Substitutions in a minibinder against V/A-type ATPase subunit F

A glycine in one of the target's helices, having no side chain, leaves its backbone open to an approaching protein. The target is subunit F of the V/A-type H+-transporting ATPase from Desulfurobacteriaceae, and the binder is a helical protein of 75 residues. Nothing here is measured: structures and binding effects alike are computational predictions.

Target sequence: MKVIFIGNEKECAGFRLGGVETVTVNSEKEFREKVEELILDENTGILIIPDRFYTTFLPFSETLRKRERPVVVFVPSFNGIHLKRDLKEFLYGILGIG

Starting binder: MSKADEAIKELVKIFKENGGENVDERLKLIKKSLEKDEEVAIGGLVALVIILFAKYGVSKDQAEKIVELVDEILQ

A model of the two together, with the target as the first chain:
Amino acid sequence: MKVIFIGNEKECAGFRLGGVETVTVNSEKEFREKVEELILDENTGILIIPDRFYTTFLPFSETLRKRERPVVVFVPSFNGIHLKRDLKEFLYGILGIG
Amino acid sequence: MSKADEAIKELVKIFKENGGENVDERLKLIKKSLEKDEEVAIGGLVALVIILFAKYGVSKDQAEKIVELVDEILQ
Repeated sequence: MKVIFIGNEKECAGFRLGGVETVTVNSEKEFREKVEELILDENTGILIIPDRFYTTFLPFSETLRKRERPVVVFVPSFNGIHLKRDLKEFLYGILGIG
Repeated sequence: MSKADEAIKELVKIFKENGGENVDERLKLIKKSLEKDEEVAIGGLVALVIILFAKYGVSKDQAEKIVELVDEILQ
């Protein structure tokens, strides 16, 4: 079972540094194409997505409604100020505290 | 020794207690990245936390400590 992050190259560089497999996309169209492939792959256990793609991802949520995998985790997008400020709240959420 | 260095040591300890591997090496690279590109470093820390939680799980007390340690590393 794989943990996969999908985003731009800078974001991917960071997640690779932390040990997460990555898929680089440079457009909304590319994101849709890659996400479709990843959700069909039975080995995709967790899919980590920058929150800027939340609305684009919504149609895929209907496809996943009755499935157990992948578990989708939205993370704050890299934009400096918002990333730092949002990080504590984000971590509380994913760790089940707060 | 800085608060960030102490926080890194504590975070490594939590990872190792829960079965994590190569955490020392990854955290050294992540800390080095803080000086060059903070966004890459933050992404690395987030990735490590997700891996720890998803693969090993942590207690509520460990989870609260992890959030504090990440905050200290990023100061």

That glycine, target G14, forms a backbone hydrogen bond with binder G44 in helix 3. Binder helix 2 lies against target L17, and helix 4 runs along the target's C-terminal region. Each round makes substitutions in the parent, the best binder so far.

1. L29F+L48Y+I51V alters binder residues that touch target L17, G18 and V20, respectively. Following these substitutions, the target is predicted to be bound far more weakly, and the parent stays. F29 still meets target L17, but Y48 and V51 only graze the target, and binder R26 loses its hydrogen bond to the target R16 backbone. A looser fit around target G18 and V20 may be responsible.

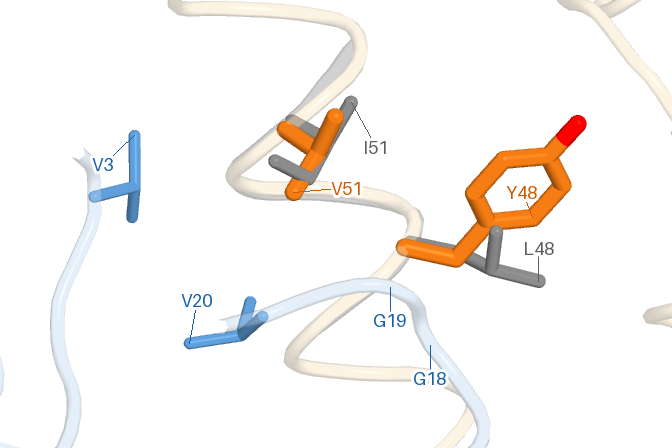
I51V and L48Y near target V3, G18, G19 and V20, with old side chains gray, new ones orange and target residues blue. These views use one predicted model apiece and draw its polar contacts as dashes; the text follows the consensus of the predictions, so the two can differ.

2. In I30L+D37T+E64W, binder I30 starts against target L17, D37 in a salt bridge with target K10, and E64 against target I97. The predicted effect is to weaken binding greatly, so the set is dropped. L30 keeps its contact, while T37 and W64 find no lasting partner. Losing the loop's negative charge beside a lysine is a plausible cost, though it is not tested alone.

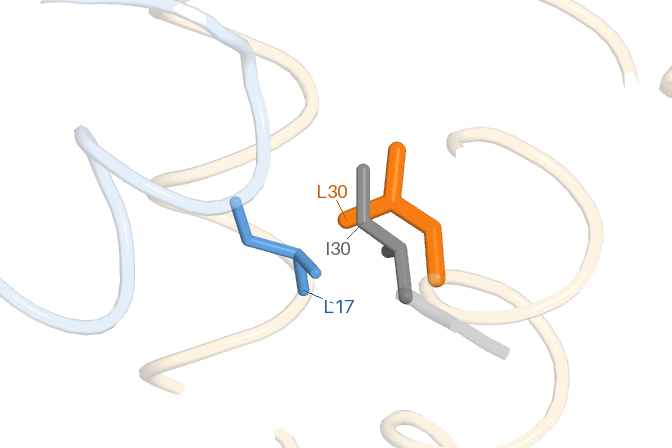
I30L beside target L17.

3. A47P+V49L+E64R changes an alanine nestled among target F15, G18 and V20, a valine against target L91 and L95, and the glutamate beside target I97. This binder is computed to bind far more weakly than the parent and is discarded. P47 and R64 retain the old contacts, but L49 loses target L95. Proline lacks the amide hydrogen that a helix needs, so distortion of helix 3 is a likely contributor.

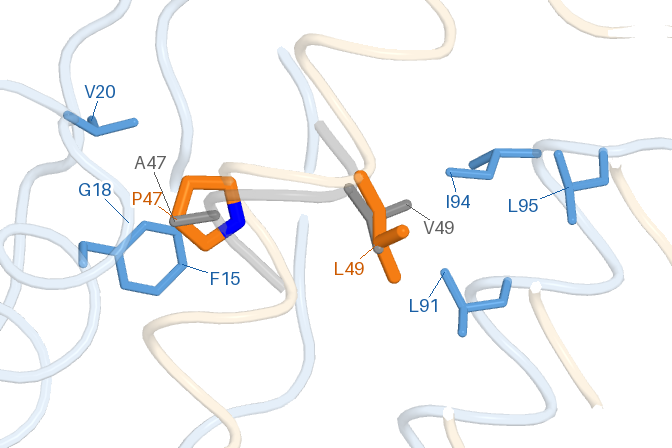
A47P and V49L with target F15, G18, V20, L91, I94 and L95.

4. I50F replaces a helix 3 residue resting on target strand residue I48. The target is expected to be bound less well, and I50 stays. The ring reaches target I48, V73, F90 and I94, while binder E39 loses target F78. The added contacts do not explain the decline; perhaps the ring crowds this hydrophobic recess.

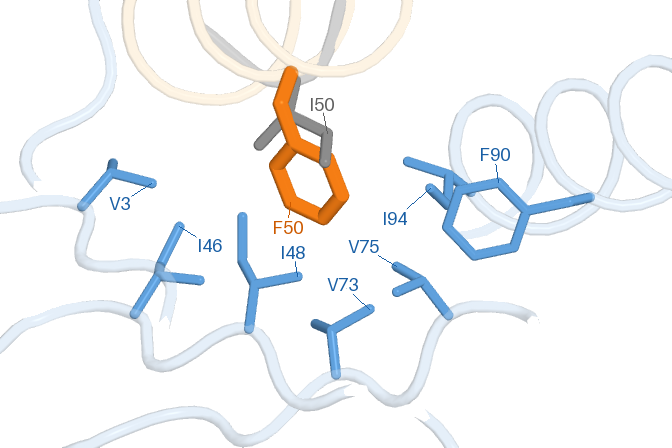
I50F among target I46, I48, V73, F90 and I94.

5. L29E+E64K changes the binder's contacts with target L17 and I97, respectively. Its modelled effect is to leave binding about as it is, and the parent is retained. E29 only brushes target L17, K64 still meets target I97, and binder E68 gains a salt bridge to target K88 and a hydrogen bond to target Y92. Either both positions are tolerant or gains offset losses.

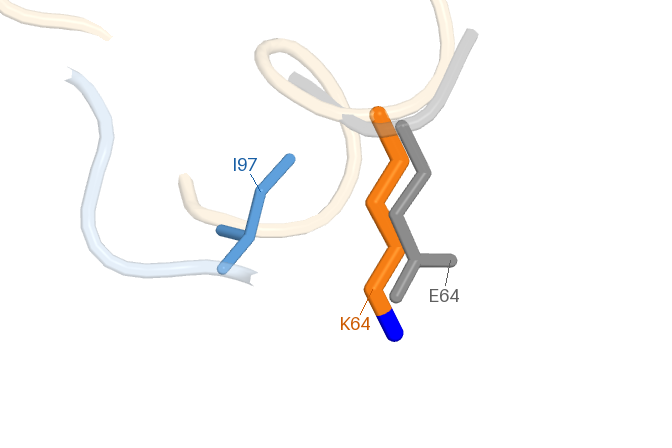
E64K beside target I97.

6. E39A+G44S replaces a glutamate that pairs with target K10 and touches target F78, along with the glycine bonded to target G14. This binder is predicted to bind more weakly and is set aside. A39 keeps only target F78, while S44 preserves the backbone bond and adds target L17. The shortened side chain at 39 may cost something, or serine may crowd the close approach of the two helices.

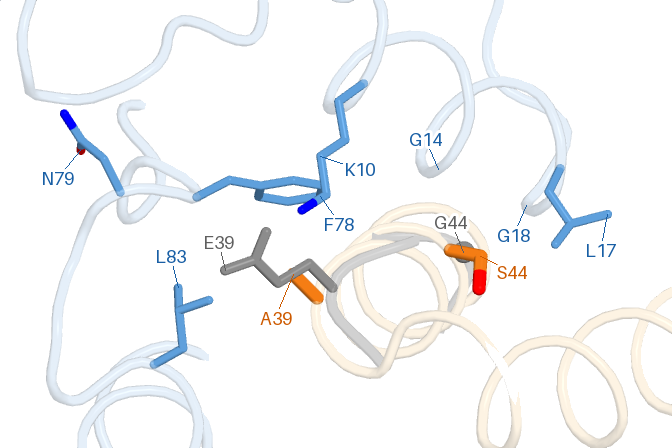
E39A and G44S near target K10, G14, L17 and F78.

7. F53Q replaces a helix 3 aromatic residue lying against target L95. Following this substitution, the target is predicted to be bound better, and the variant becomes the parent. Q53 touches the same leucine, so contacts do not explain the gain. A flexible, polar side chain may suit a partly exposed position better than a rigid ring.

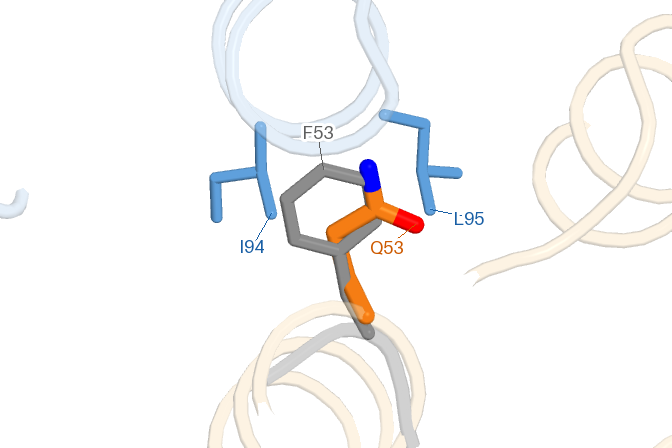
F53Q beside target I94 and L95.

8. I51L moves a branch in a side chain that now touches target V3 and V20. Predicted binding is left roughly unchanged, and I51 stays. Leucine keeps both partners and adds target G19. The two isomers apparently cover this patch about equally well.

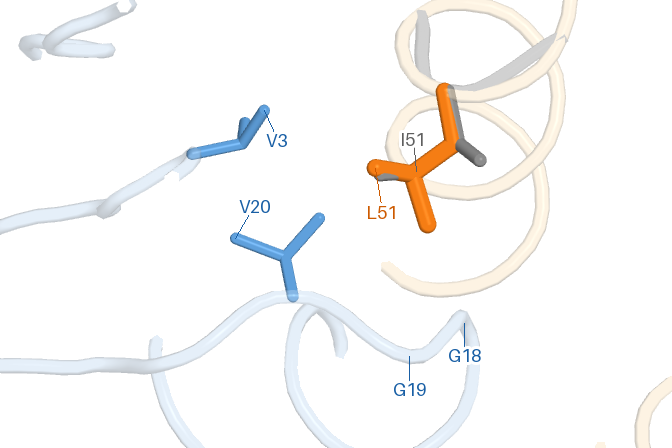
I51L with target V3, G19 and V20.

9. In G43F+V49K+V67F, binder G43 initially skims target G14, F15 and F78; V49 meets target L91, I94 and L95; and V67 meets target K88, L91 and Y92. This binder is computed to bind far more weakly and is not kept. F43 gains broad contact, including target E11, G14 and F15. K49 loses target I94, and F67 trades target K88 for L95. Placing a charge between the target's leucines is probably costly, though either ring could contribute.

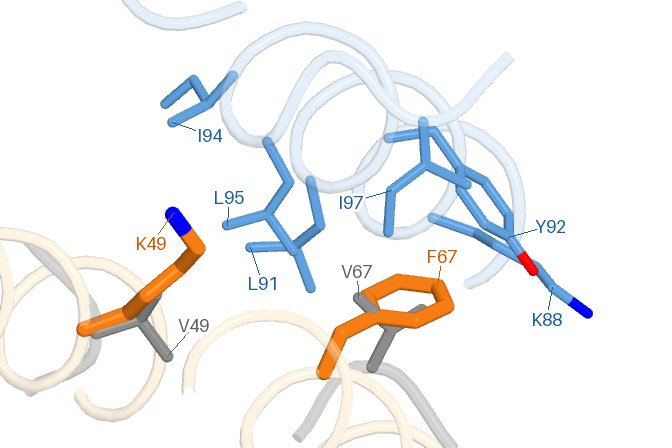
V67F and V49K against target K88, L91, Y92, I94 and L95.

10. L48M+D71M replaces a leucine over target G18 and a helix 4 aspartate with no persistent target partner. The target is expected to be bound more tightly, and both substitutions enter the parent. M48 stays on target G18, while M71 reaches target K84, L87 and K88. Methionine can lie along a leucine and the hydrocarbon stems of lysines, which may help, but the pair shares the credit.

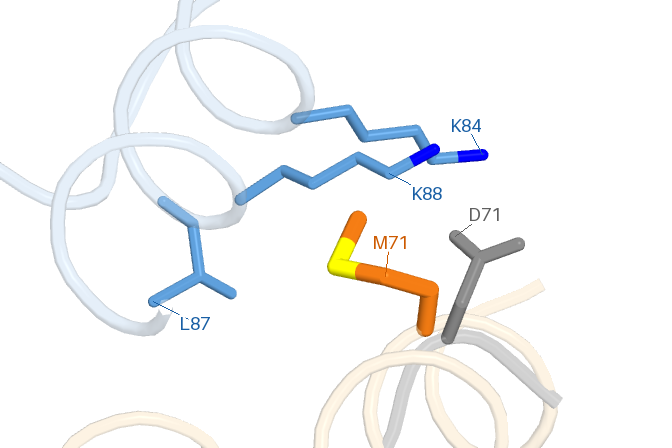
D71M with target K84, L87 and K88.

11. D37G+A63L changes the loop aspartate paired with target K10 and a small residue against target L95 and I97. The predicted effect is a large weakening, and the parent stands. G37 has no steady partner, L63 loses target I97, and binder V40 loses target G14. As in round 2, removal of D37 accompanies a steep decline, although leucine may also be too bulky at 63.

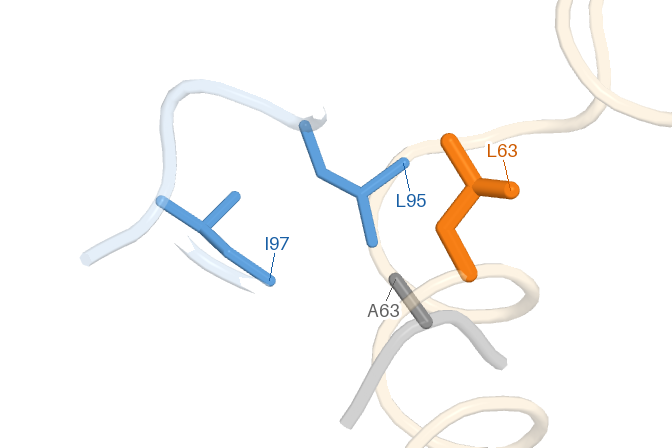
A63L beside target L95 and I97.

12. I30H replaces a helix 2 residue in contact with target L17. This binder is modelled as binding far more weakly, so I30 remains. Histidine still touches the leucine, and only the distant contact between binder V67 and target K88 disappears. Contacts explain little here; a polar ring may fit poorly against the leucine or disturb the binder's own core.

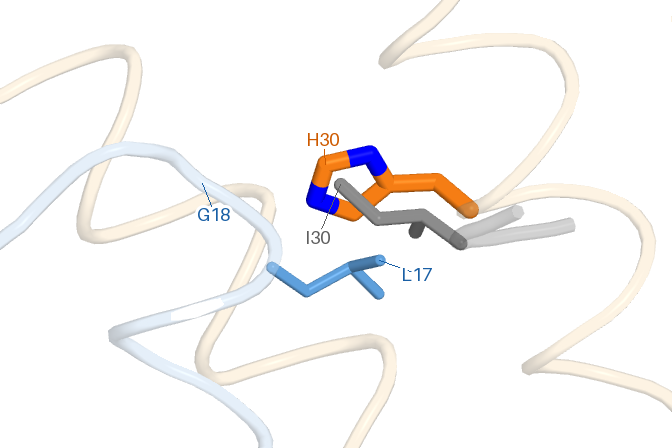
I30H near target L17 and G18.

13. V40S changes a valine lying against target K10 and G14. Following this substitution, the target is predicted to be bound less well, and valine is retained. S40 makes only glancing contact, and binder R26 loses its hydrogen bond to the target L17 backbone. Serine is probably too small and polar to cover the surface beside the glycine.

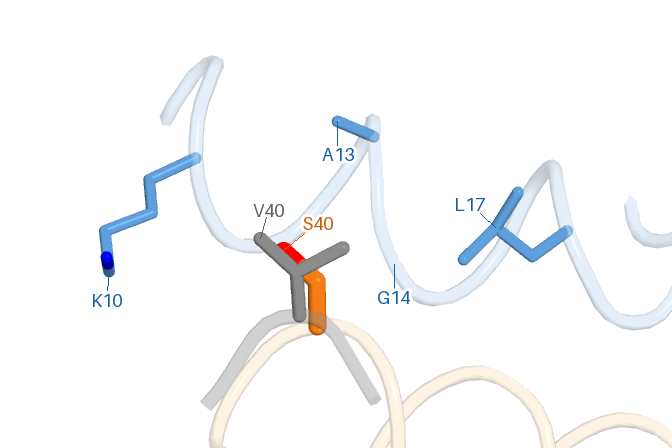
V40S near target K10, A13, G14 and L17.

14. In E39M+G43Y+V49I, binder E39 currently touches target K10 but sits near the like charge of target E11. G43 skims target G14 and F15, and V49 meets target L91 and L95. The computed effect is to strengthen binding, and all three are carried forward. M39 rests on target F78, and I49 keeps both leucines. Y43 covers target E11, G14 and F15 and forms a hydrogen bond to the target S77 backbone. Filling this space and relieving repulsion may both help. Phenylalanine covers similar ground in round 9, but its different companions prevent crediting the tyrosine hydroxyl.

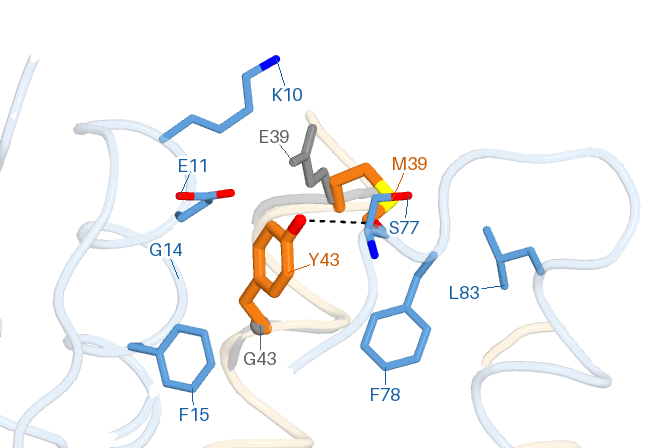
G43Y and E39M with target K10, E11, G14, F15, S77 and F78.

15. R26F+S33F replaces an arginine that touches target G18 and bonds to the target L17 backbone, together with a serine that grazes that leucine. This binder is predicted to bind more weakly and is dropped. Both rings contact target L17 and F26 keeps target G18, but the hydrogen bond disappears, as does the contact of binder V40 with target G14. Exposed backbone carbonyls near a helix end probably favor a donor over a ring.

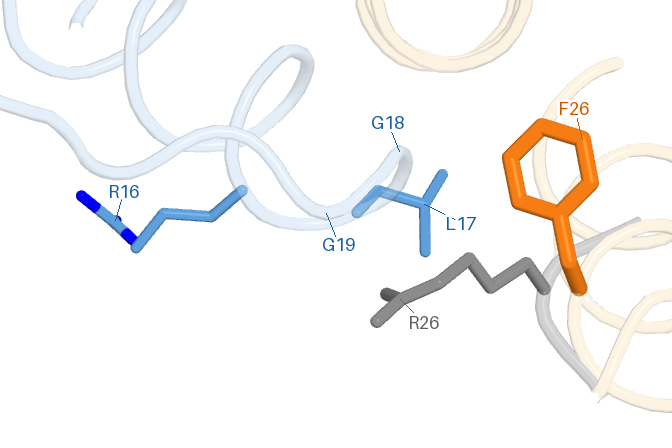
R26F near target R16, L17, G18 and G19.

16. E64Y+M71D changes the glutamate beside target I97 and the methionine against target L87 and K88. The target is expected to be bound about as well as before, and the parent is kept. Y64 adds target Y92, while D71 merely brushes target K84. The effects may cancel, or M71 may matter less than its contacts in round 10 suggest.

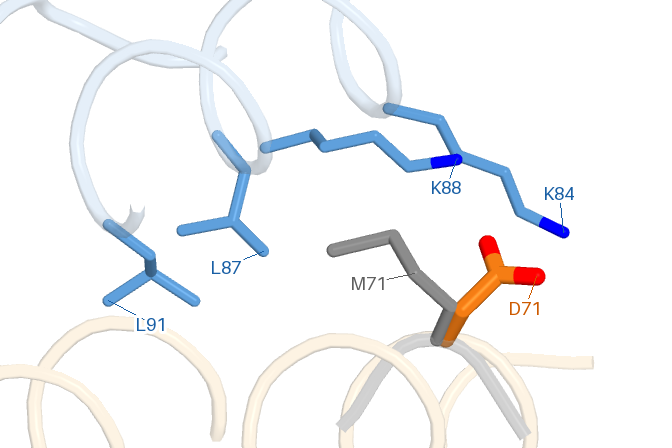
M71D near target K84, L87, K88 and L91.

The best design is the product of round 14, carrying E39M+G43Y+L48M+V49I+F53Q+D71M. It is predicted to bind far better than the starting binder, and its interface is modelled with confidence.

Final binder: MSKADEAIKELVKIFKENGGENVDERLKLIKKSLEKDEMVAIYGLVAMIIILQAKYGVSKDQAEKIVELVMEILQ

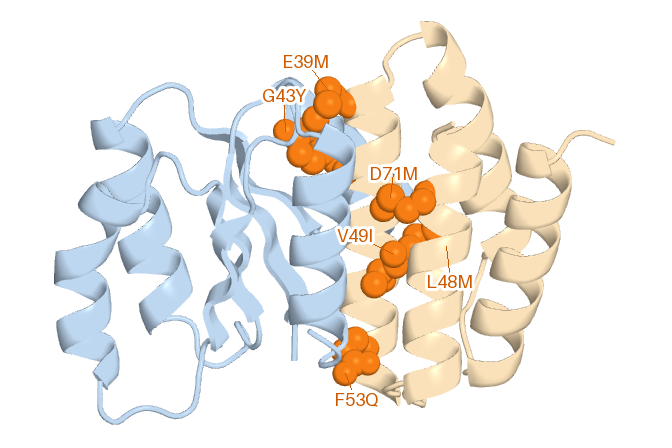
The whole final complex, with the target pale blue, the binder pale orange and side chains that differ from the start as orange spheres.

The predictions favor a binder whose helix 3 fits closely over target G14, F15 and G18, with small residues at binder 44 and 47, valine at 40, and room for tyrosine at 43 and methionine at 39 and 48. Target L17 favors isoleucine at binder 30 and a hydrogen-bond donor at 26, while target K10 appears to want the aspartate at 37. Aliphatic residues at binder 49, 50 and 51 suit the hydrophobic surface of target L91, L95, I48 and V20, and glutamine is preferred to phenylalanine at 53. Binder positions 29, 64 and 71 appear more tolerant.

Single substitutions argue against histidine at binder 30, serine at 40 and phenylalanine at 50. With less certainty, combined substitutions argue against removing the charge at 37, placing proline at 47, burying lysine at 49 and enlarging 63 or 67.